Nanobody variants against a bacterial plasmid stabilization system protein

The starting design was a 124-residue nanobody (VHH) that sat with CDR2 and CDR3 against helices and a strand of its target, a bacterial plasmid stabilization system protein. All structures and binding effects described here were computed, not measured.

Target sequence: MRALKWTSKALSDLARLFEFLAPVNRSAAARTVQSLTRAPETLLANPRIGEQLEEFQPRDVRRLLVGPYEMRYEIQGMTLYILRVWHVREDR

Starting design: EVQLVESGGGVVQPGGSLRLSCAASGFTFDDNAMYWYRQAAGIERELIASIFGELVTGQVDSVKGRFTISRDNSENTMYLQMNSLRAEDTGLYYCAAAPEGSGYIIYGGDADYWGQGTLVTVSS

Predicted starting complex, target first:
């Protein structure tokens, strides 16, 4: 049974994205956060669906695109870690 | 020492409302994740909502639109506002927290710190 965990940095990324969106539309900002927290559930069944980022090897770090957002995650045995979340036009 | 104390449970009719409280102490409240779980008789505990700081990070579909998780850092207290209650919401409601640095669970898995629970009974 796989586990999905979020790093504190990834949760801080979510908070930053909410704070950026909320002044424009608080309801839309909340729906965006929910979409991002739900999206990696698909990785529990198919953890290798994201594109592998070779610069992190030997760590198995991948990216998953969720609409205009990118989620970086790592596979460590039976645990998936959400490392970061960005808007695709955001400086990294 | 981490302590989590729930209150606010009780008996209500279907369609009614309750507000649960969780008084927290013994850990740094900035950037901590906290959770509400519930347990019906004969069933494993289920995570129903999560919050990180003041950001609601998750909630299960069965309570969406009916329950609201919130947190008051000045009072070191987390809340669960429960509206439009149904018989299937009956159960023991637990406040829970995870330690910093070990990773945060939004869906699934166990928390490291638990309150004793507060009973909610929805009966016609």
């Amino acid at each position: 049974m796989r586990a999905l965990k979020w790093t504190s940095k990834a949760l801080s990324d979510l908070a930053r994205l909410f704070e950026f969106l909320a002044p424009v539309n608080r309801s839309a900002a909340a729906r965006t956060v929910q979409s991002l927290t739900r999206a990696p559930e698909t990785l529990l069944a198919n953890p290798r669906i994201g594109e592998q980022l070779e610069e992190f090897q030997p760590r198995d770090v991948r990216r998953l695109l969720v609409g205009p957002y990118e989620m970086r995650y790592e596979i460590q045995g039976m645990t998936l870690y959400i490392l970061r979340v960005w808007h695709v036009r955001e400086d990294r | 020492e981490v302590q989590l104390v729930e209150s606010g449970g009780g008996v209500v009719q279907p369609g009614g409302s309750l507000r649960l409280s969780c008084a927290a102490s013994g850990f740094t409240f900035d950037d901590n994740a906290m959770y509400w779980y519930r347990q019906a008789a004969g069933i494993e505990r289920e995570l129903i909502a999560s919050i990180f700081g003041e950001l609601v990070t998750g909630q299960v579909d069965s309570v969406k639109g009916r329950f609201t998780i919130s947190r008051d850092n000045s009072e070191n207290t987390m809340y669960l506002q429960m509206n439009s209650l149904r018989a299937e919401d009956t159960g023991l409601y637990y406040c829970a927290a995870a330690p910093e640095g070990s990773g945060y669970i939004i869906y699934g898995g166990d928390a490291d710190y638990w309150g004793q629970g507060t009973l909610v009974t929805v009966s016609s």

Numbering runs sequentially along each chain and follows no antibody scheme. In CDR2, binder F52 lay against target L11, and binder L55 against target L14, A15, F18 and V33. Binder T57 and Q59 made backbone hydrogen bonds to target T37 and R38, respectively, and framework D61 formed a salt bridge with that arginine. In CDR3, binder Y104 paired backbone to backbone with target W6, binder I106 touched target W6 and T37, and binder Y107 rested on target T37 and R38.

Mutant 1. L55G removed the CDR2 side chain that nestled among target L14, A15, F18 and V33. The predicted binding outcome, relative to the starting design, was a loss. The mutant could not be placed reliably on the target, probably because glycine left this hydrophobic patch on the helices uncovered.

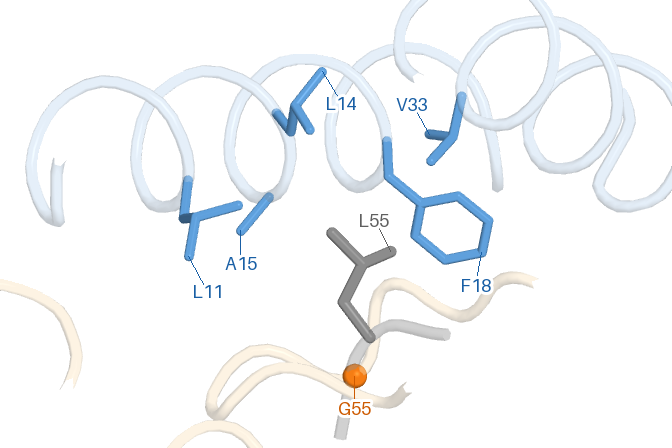
L55G laid onto the earlier pose, with the old side chain gray, the new residue orange and target L11, L14, A15, F18 and V33 blue. Throughout, dashed lines are the polar contacts of just the one model drawn; the description keeps to bonds found in a majority of the models.

Mutant 2. Y104D replaced the CDR3 tyrosine that bonded to the backbone of target W6 and lay against T7, S8 and L11. It yielded a binder expected to grip less firmly than the starting design. No dependable binding mode emerged. Aspartate can make the same backbone bond, so the likelier cost was trading an aromatic ring for a charge beside target L11.

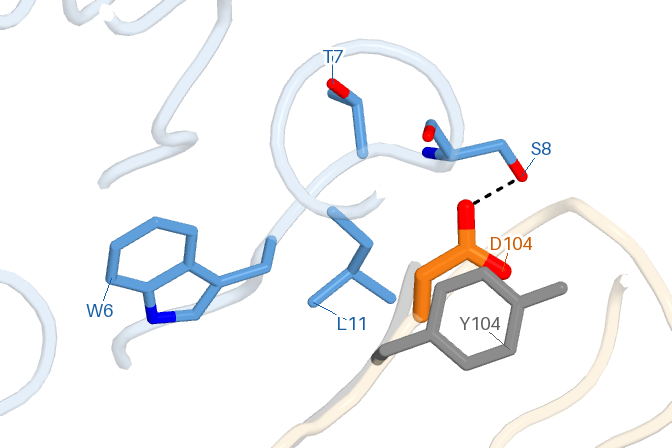
Y104D with target W6, T7, S8 and L11.

Mutant 3. P99S changed a CDR3 residue that had no lasting contact with the target. The computed verdict was improved binding, and this mutant became the current lead. Serine made no lasting contact either, so the contacts did not explain the gain. Lifting proline's backbone constraint may have helped the loop settle.

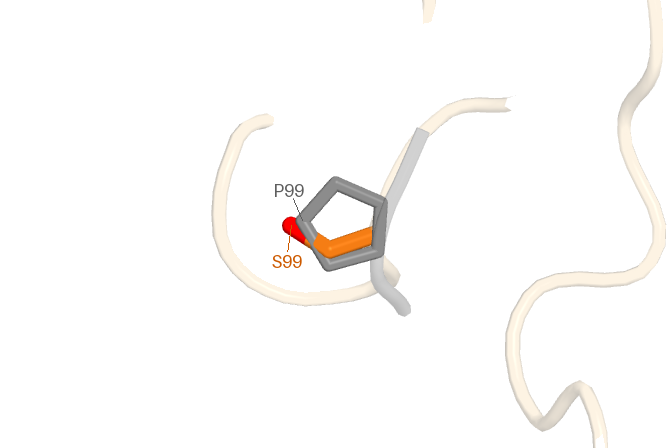
P99S, with no target residue close enough to be drawn.

Mutant 4. I106D and Y107L changed neighbors in CDR3. In the current lead, the isoleucine touched target W6, L11 and T37, while the tyrosine hydrogen-bonded to target Q34 and T37 and leaned on T37 and R38. The variant was dropped, as it was predicted to bind far worse. Its position on the target was uncertain. A carboxylate among nonpolar groups was a plausible cause, but its effect could not be separated from the loss of the tyrosine.

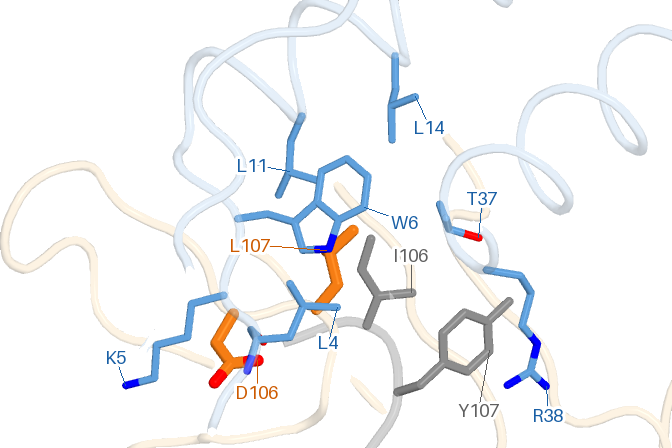
I106D and Y107L laid onto the earlier pose, near target W6, L11, T37 and R38.

Mutant 5. G58Q added a side chain to a CDR2 glycine that only grazed target Q34. Introducing it sharply lowered predicted binding relative to the current lead, and no trustworthy complex was obtained. The glycine lay between binder T57 and Q59, so a side chain may have crowded or bent the segment that hydrogen-bonded to the target helix.

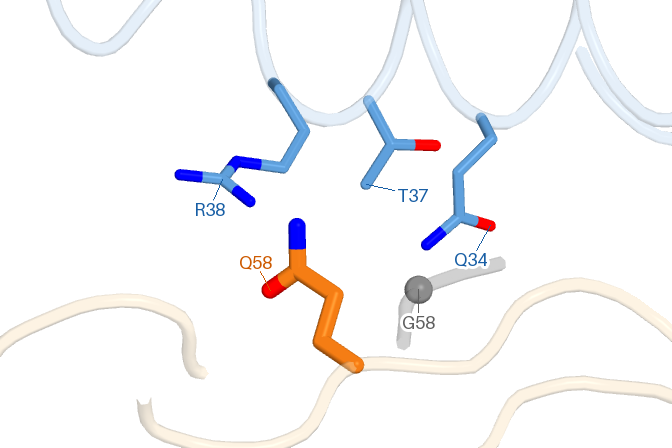
G58Q with target Q34, T37 and R38.

Mutant 6. Y107E put an acid in place of the ring that engaged target Q34, T37 and R38. Following this mutation, the binder was predicted to bind far more weakly than the current lead. Its contacts could not be assigned. Glutamate might in principle pair with target R38, but it lacked the ring's broad surface and may have been repelled by nearby target E41.

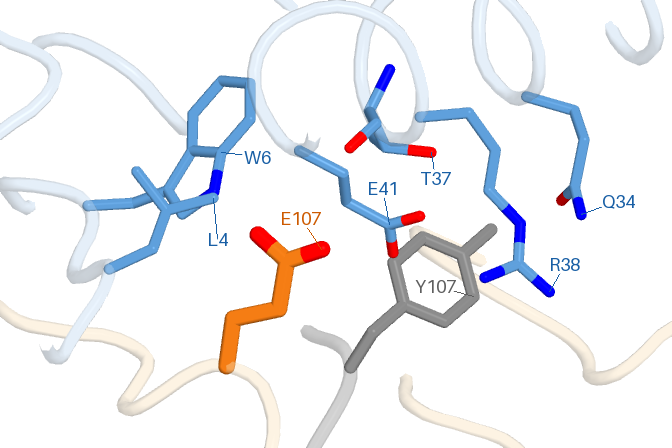
Y107E laid onto the earlier pose, near target Q34, T37, R38 and E41.

Mutant 7. Y107R put a positive charge in place of the same tyrosine, beside target Q34, T37 and R38. Against the current lead, the modelled outcome was a loss. The arginine lay along target R38 and E41 and formed a salt bridge with E41. That pairing apparently did not make up for the lost ring and hydrogen bonds, or for the like charge close to target R38.

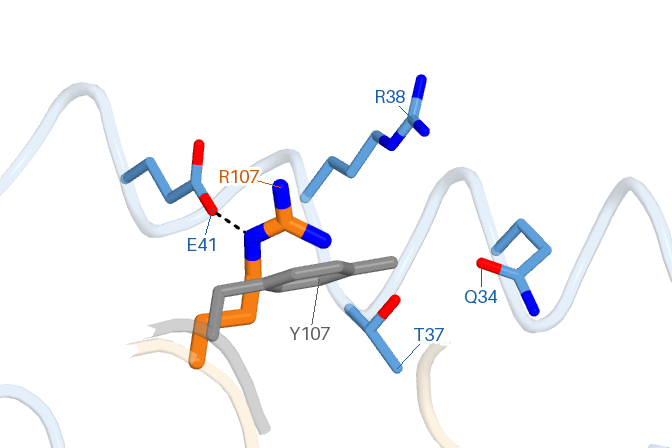
Y107R with target Q34, T37, R38 and E41.

Mutant 8. Y104D and Y107F together removed the ring beside target T7, S8 and L11 and the hydroxyl of the tyrosine that bonded to target Q34 and T37. They yielded a binder predicted to hold the target far less firmly than the current lead, with no clear placement. Y104D had already been unfavorable alone, so this mutant did not show whether phenylalanine would be tolerated at binder position 107.

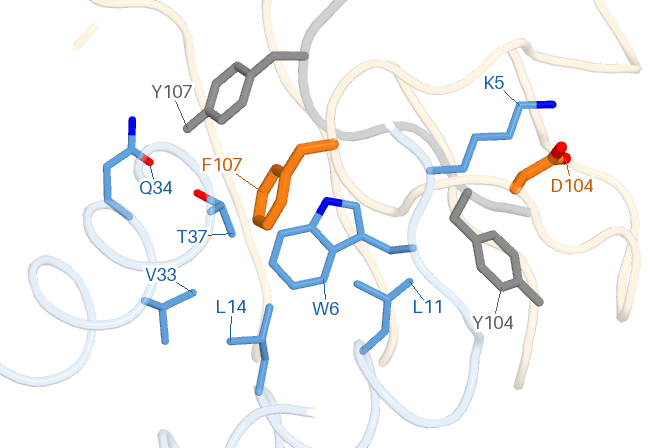
Y104D and Y107F laid onto the earlier pose, near target W6, L11, Q34 and T37.

Mutant 9. A33V enlarged a CDR1 residue with no persistent target contact, and I105V shortened a CDR3 residue that brushed target L4. The verdict on the pair was improved predicted binding, and both joined P99S in the current lead. Binder V33 now just reached target L11, and binder V105 lightly touched target L4 and K5. A subtly better fit was possible, but such faint contacts explained little, and neither mutation could be credited alone.

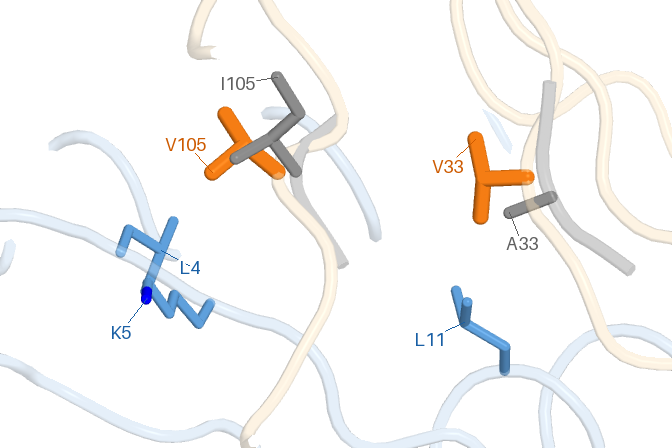
A33V and I105V with target L4, K5 and L11.

Mutant 10. L55V shortened the leucine on target L14, A15, F18 and V33, while G58D put an acid at a position with no regular contact in the current lead. This variant was set aside, with far worse computed binding. The binder shifted, and its V55 met target F18, A30, V33 and Q34, while its D58 found no steady partner. Binder F52 picked up target L14 and A15, and binder V33 settled on target L11, but the backbone bonds from binder T57 to target T37 and binder Q59 to target Q34 were lost. Either mutation could have pulled CDR2 out of register.

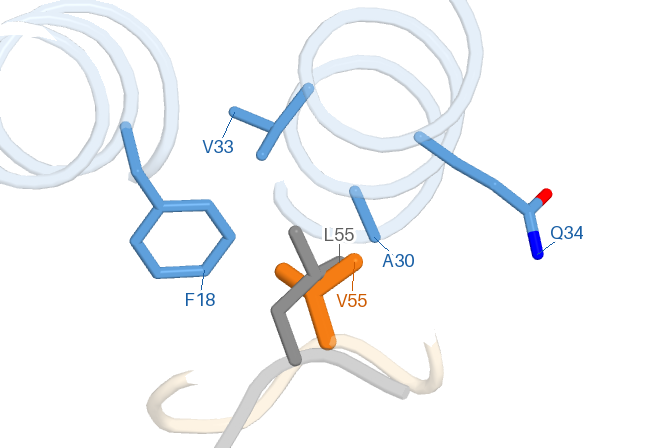
L55V with target F18, A30, V33 and Q34, the old binder laid onto the new pose.

Mutant 11. G58H changed only that glycine, which had no regular target partner. Introducing it lowered predicted binding far below that of the current lead. The histidine hydrogen-bonded to target R38, and binder Y104, V105 and I106 gained packing against target W6, K5 and L11, respectively. However, binder L55 lost its hold on target L14, A15 and V33. A side chain at position 58 seemed to unseat CDR2, which would also fit the glutamine and aspartate results.

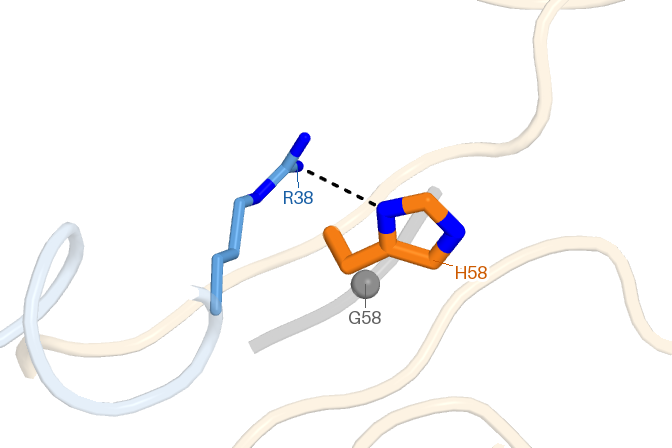
G58H with target R38, the old binder laid onto the new pose.

Mutant 12. G109I placed a branched side chain at a CDR3 glycine with no sustained target contact. Following the mutation, the binder was expected to bind more strongly, and it became the current lead. The isoleucine did not engage the target itself, but binder V105 now pressed against target K5, and binder D110 formed a salt bridge with that lysine. The benefit was probably indirect, through a loop shape better suited to the target strand.

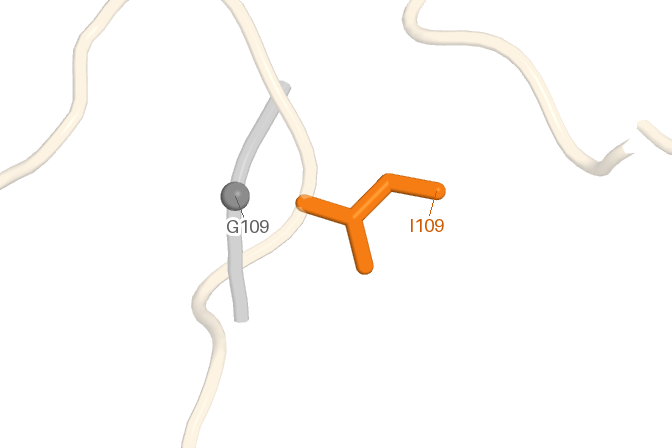
G109I, with no target residue near enough to be shown.

Mutant 13. L55G, now made in the current lead, again removed the side chain covering target L14, A15, F18 and V33. The predicted binding outcome was a large loss, and the mutant had no well-defined position on the target. The mutations gathered elsewhere evidently could not substitute for this hydrophobic anchor.

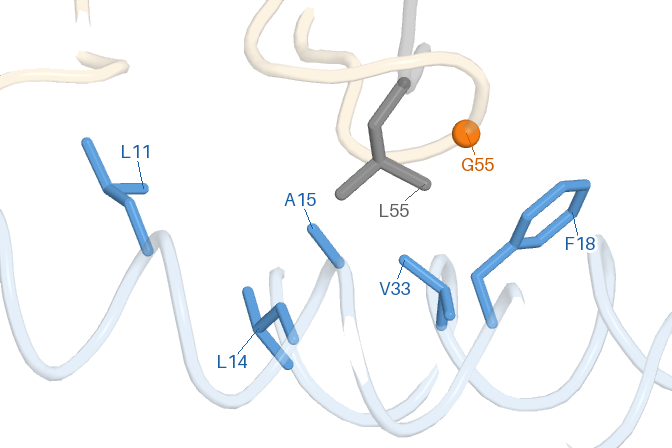
L55G with target L11, L14, A15, F18 and V33.

Mutant 14. E100D shortened a CDR3 glutamate that hydrogen-bonded to target S8. It yielded a binder modelled to grip about as firmly as the current lead, and it was not carried forward. Aspartate only skimmed target S8, and the salt bridge between binder D61 and target R38 also disappeared. Both interactions may have contributed little, as is common for polar contacts that compete with water.

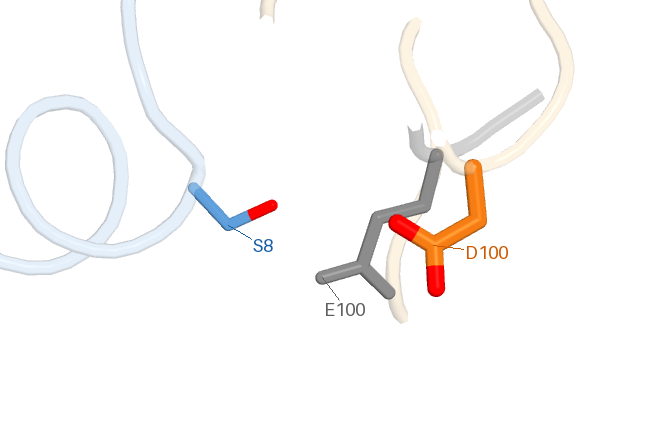
E100D with target S8.

Mutant 15. L55I reshaped the side chain on target L14, A15, F18 and V33, and Y107I replaced the tyrosine that bonded to target T37 and lay over T37 and R38. The computed verdict was greatly reduced binding compared with the current lead. No reliable arrangement was found. Isoleucine branches closer to the backbone than leucine and lacks tyrosine's ring and hydroxyl, so either site or both could have suffered.

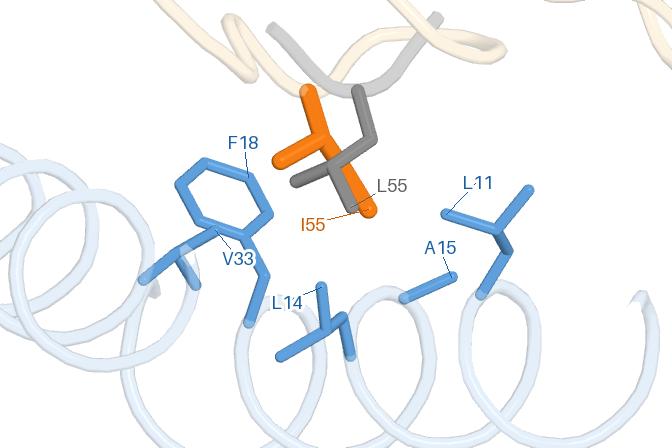
L55I with target L11, L14, A15, F18 and V33.

Mutant 16. Y104D was made in the current lead, where the tyrosine paired with the backbone of target W6 and covered target L11. The variant was dropped, with binding predicted to be far worse. It again gave no credible complex, consistent with a small, charged side chain being a poor match for this nonpolar surface.

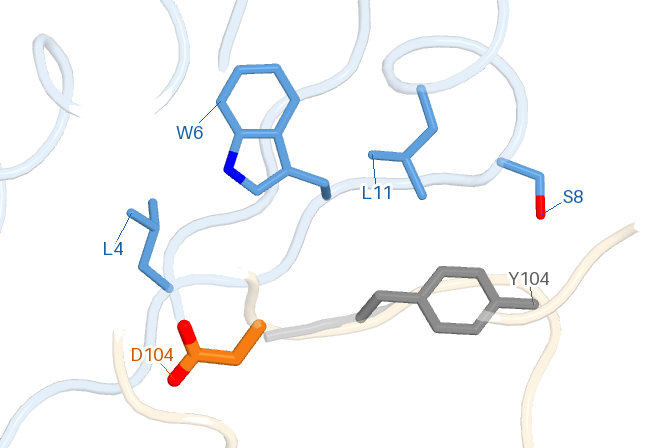
Y104D with target L4, W6, S8 and L11.

The best design overall was mutant 12, which carried A33V, P99S, I105V and G109I. It was predicted to bind far better than the starting design, and its interface was modelled with confidence.

Final design: EVQLVESGGGVVQPGGSLRLSCAASGFTFDDNVMYWYRQAAGIERELIASIFGELVTGQVDSVKGRFTISRDNSENTMYLQMNSLRAEDTGLYYCAAASEGSGYVIYGIDADYWGQGTLVTVSS

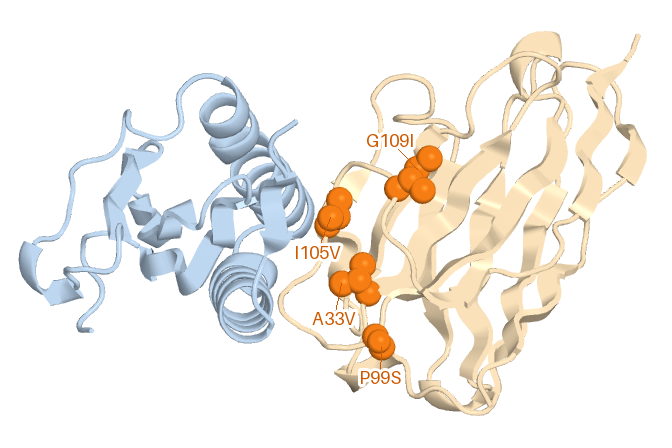
The whole final complex, with the target pale blue, the binder pale orange and the side chains that differ from the start as orange spheres.

The predictions favored a binder that covered the nonpolar face of the target helices, with leucine at binder position 55 against target L14, A15, F18 and V33. They also favored tyrosine at binder position 104, which shared target L11 with binder F52 and paired with the backbone of target W6, and tyrosine at 107, which offered both surface and hydrogen bonding around target T37 and R38. Glycine was preferred at binder position 58, between the backbone bonds of T57 and Q59. Binder I106 supplied a nonpolar contact with target W6, although it was never changed alone.

The predicted gains came from positions with little or no direct contact: serine at binder 99, the valines at 33 and 105 taken together, and isoleucine at 109, which came with a salt bridge from binder D110 to target K5. Binder position 100 accepted either acid. The predictions argued against stripping the side chain from binder position 55, adding one at 58, placing an acid at 104, or putting a charge of either sign at 107. New polar contacts did not compensate when they came at the expense of the established packing.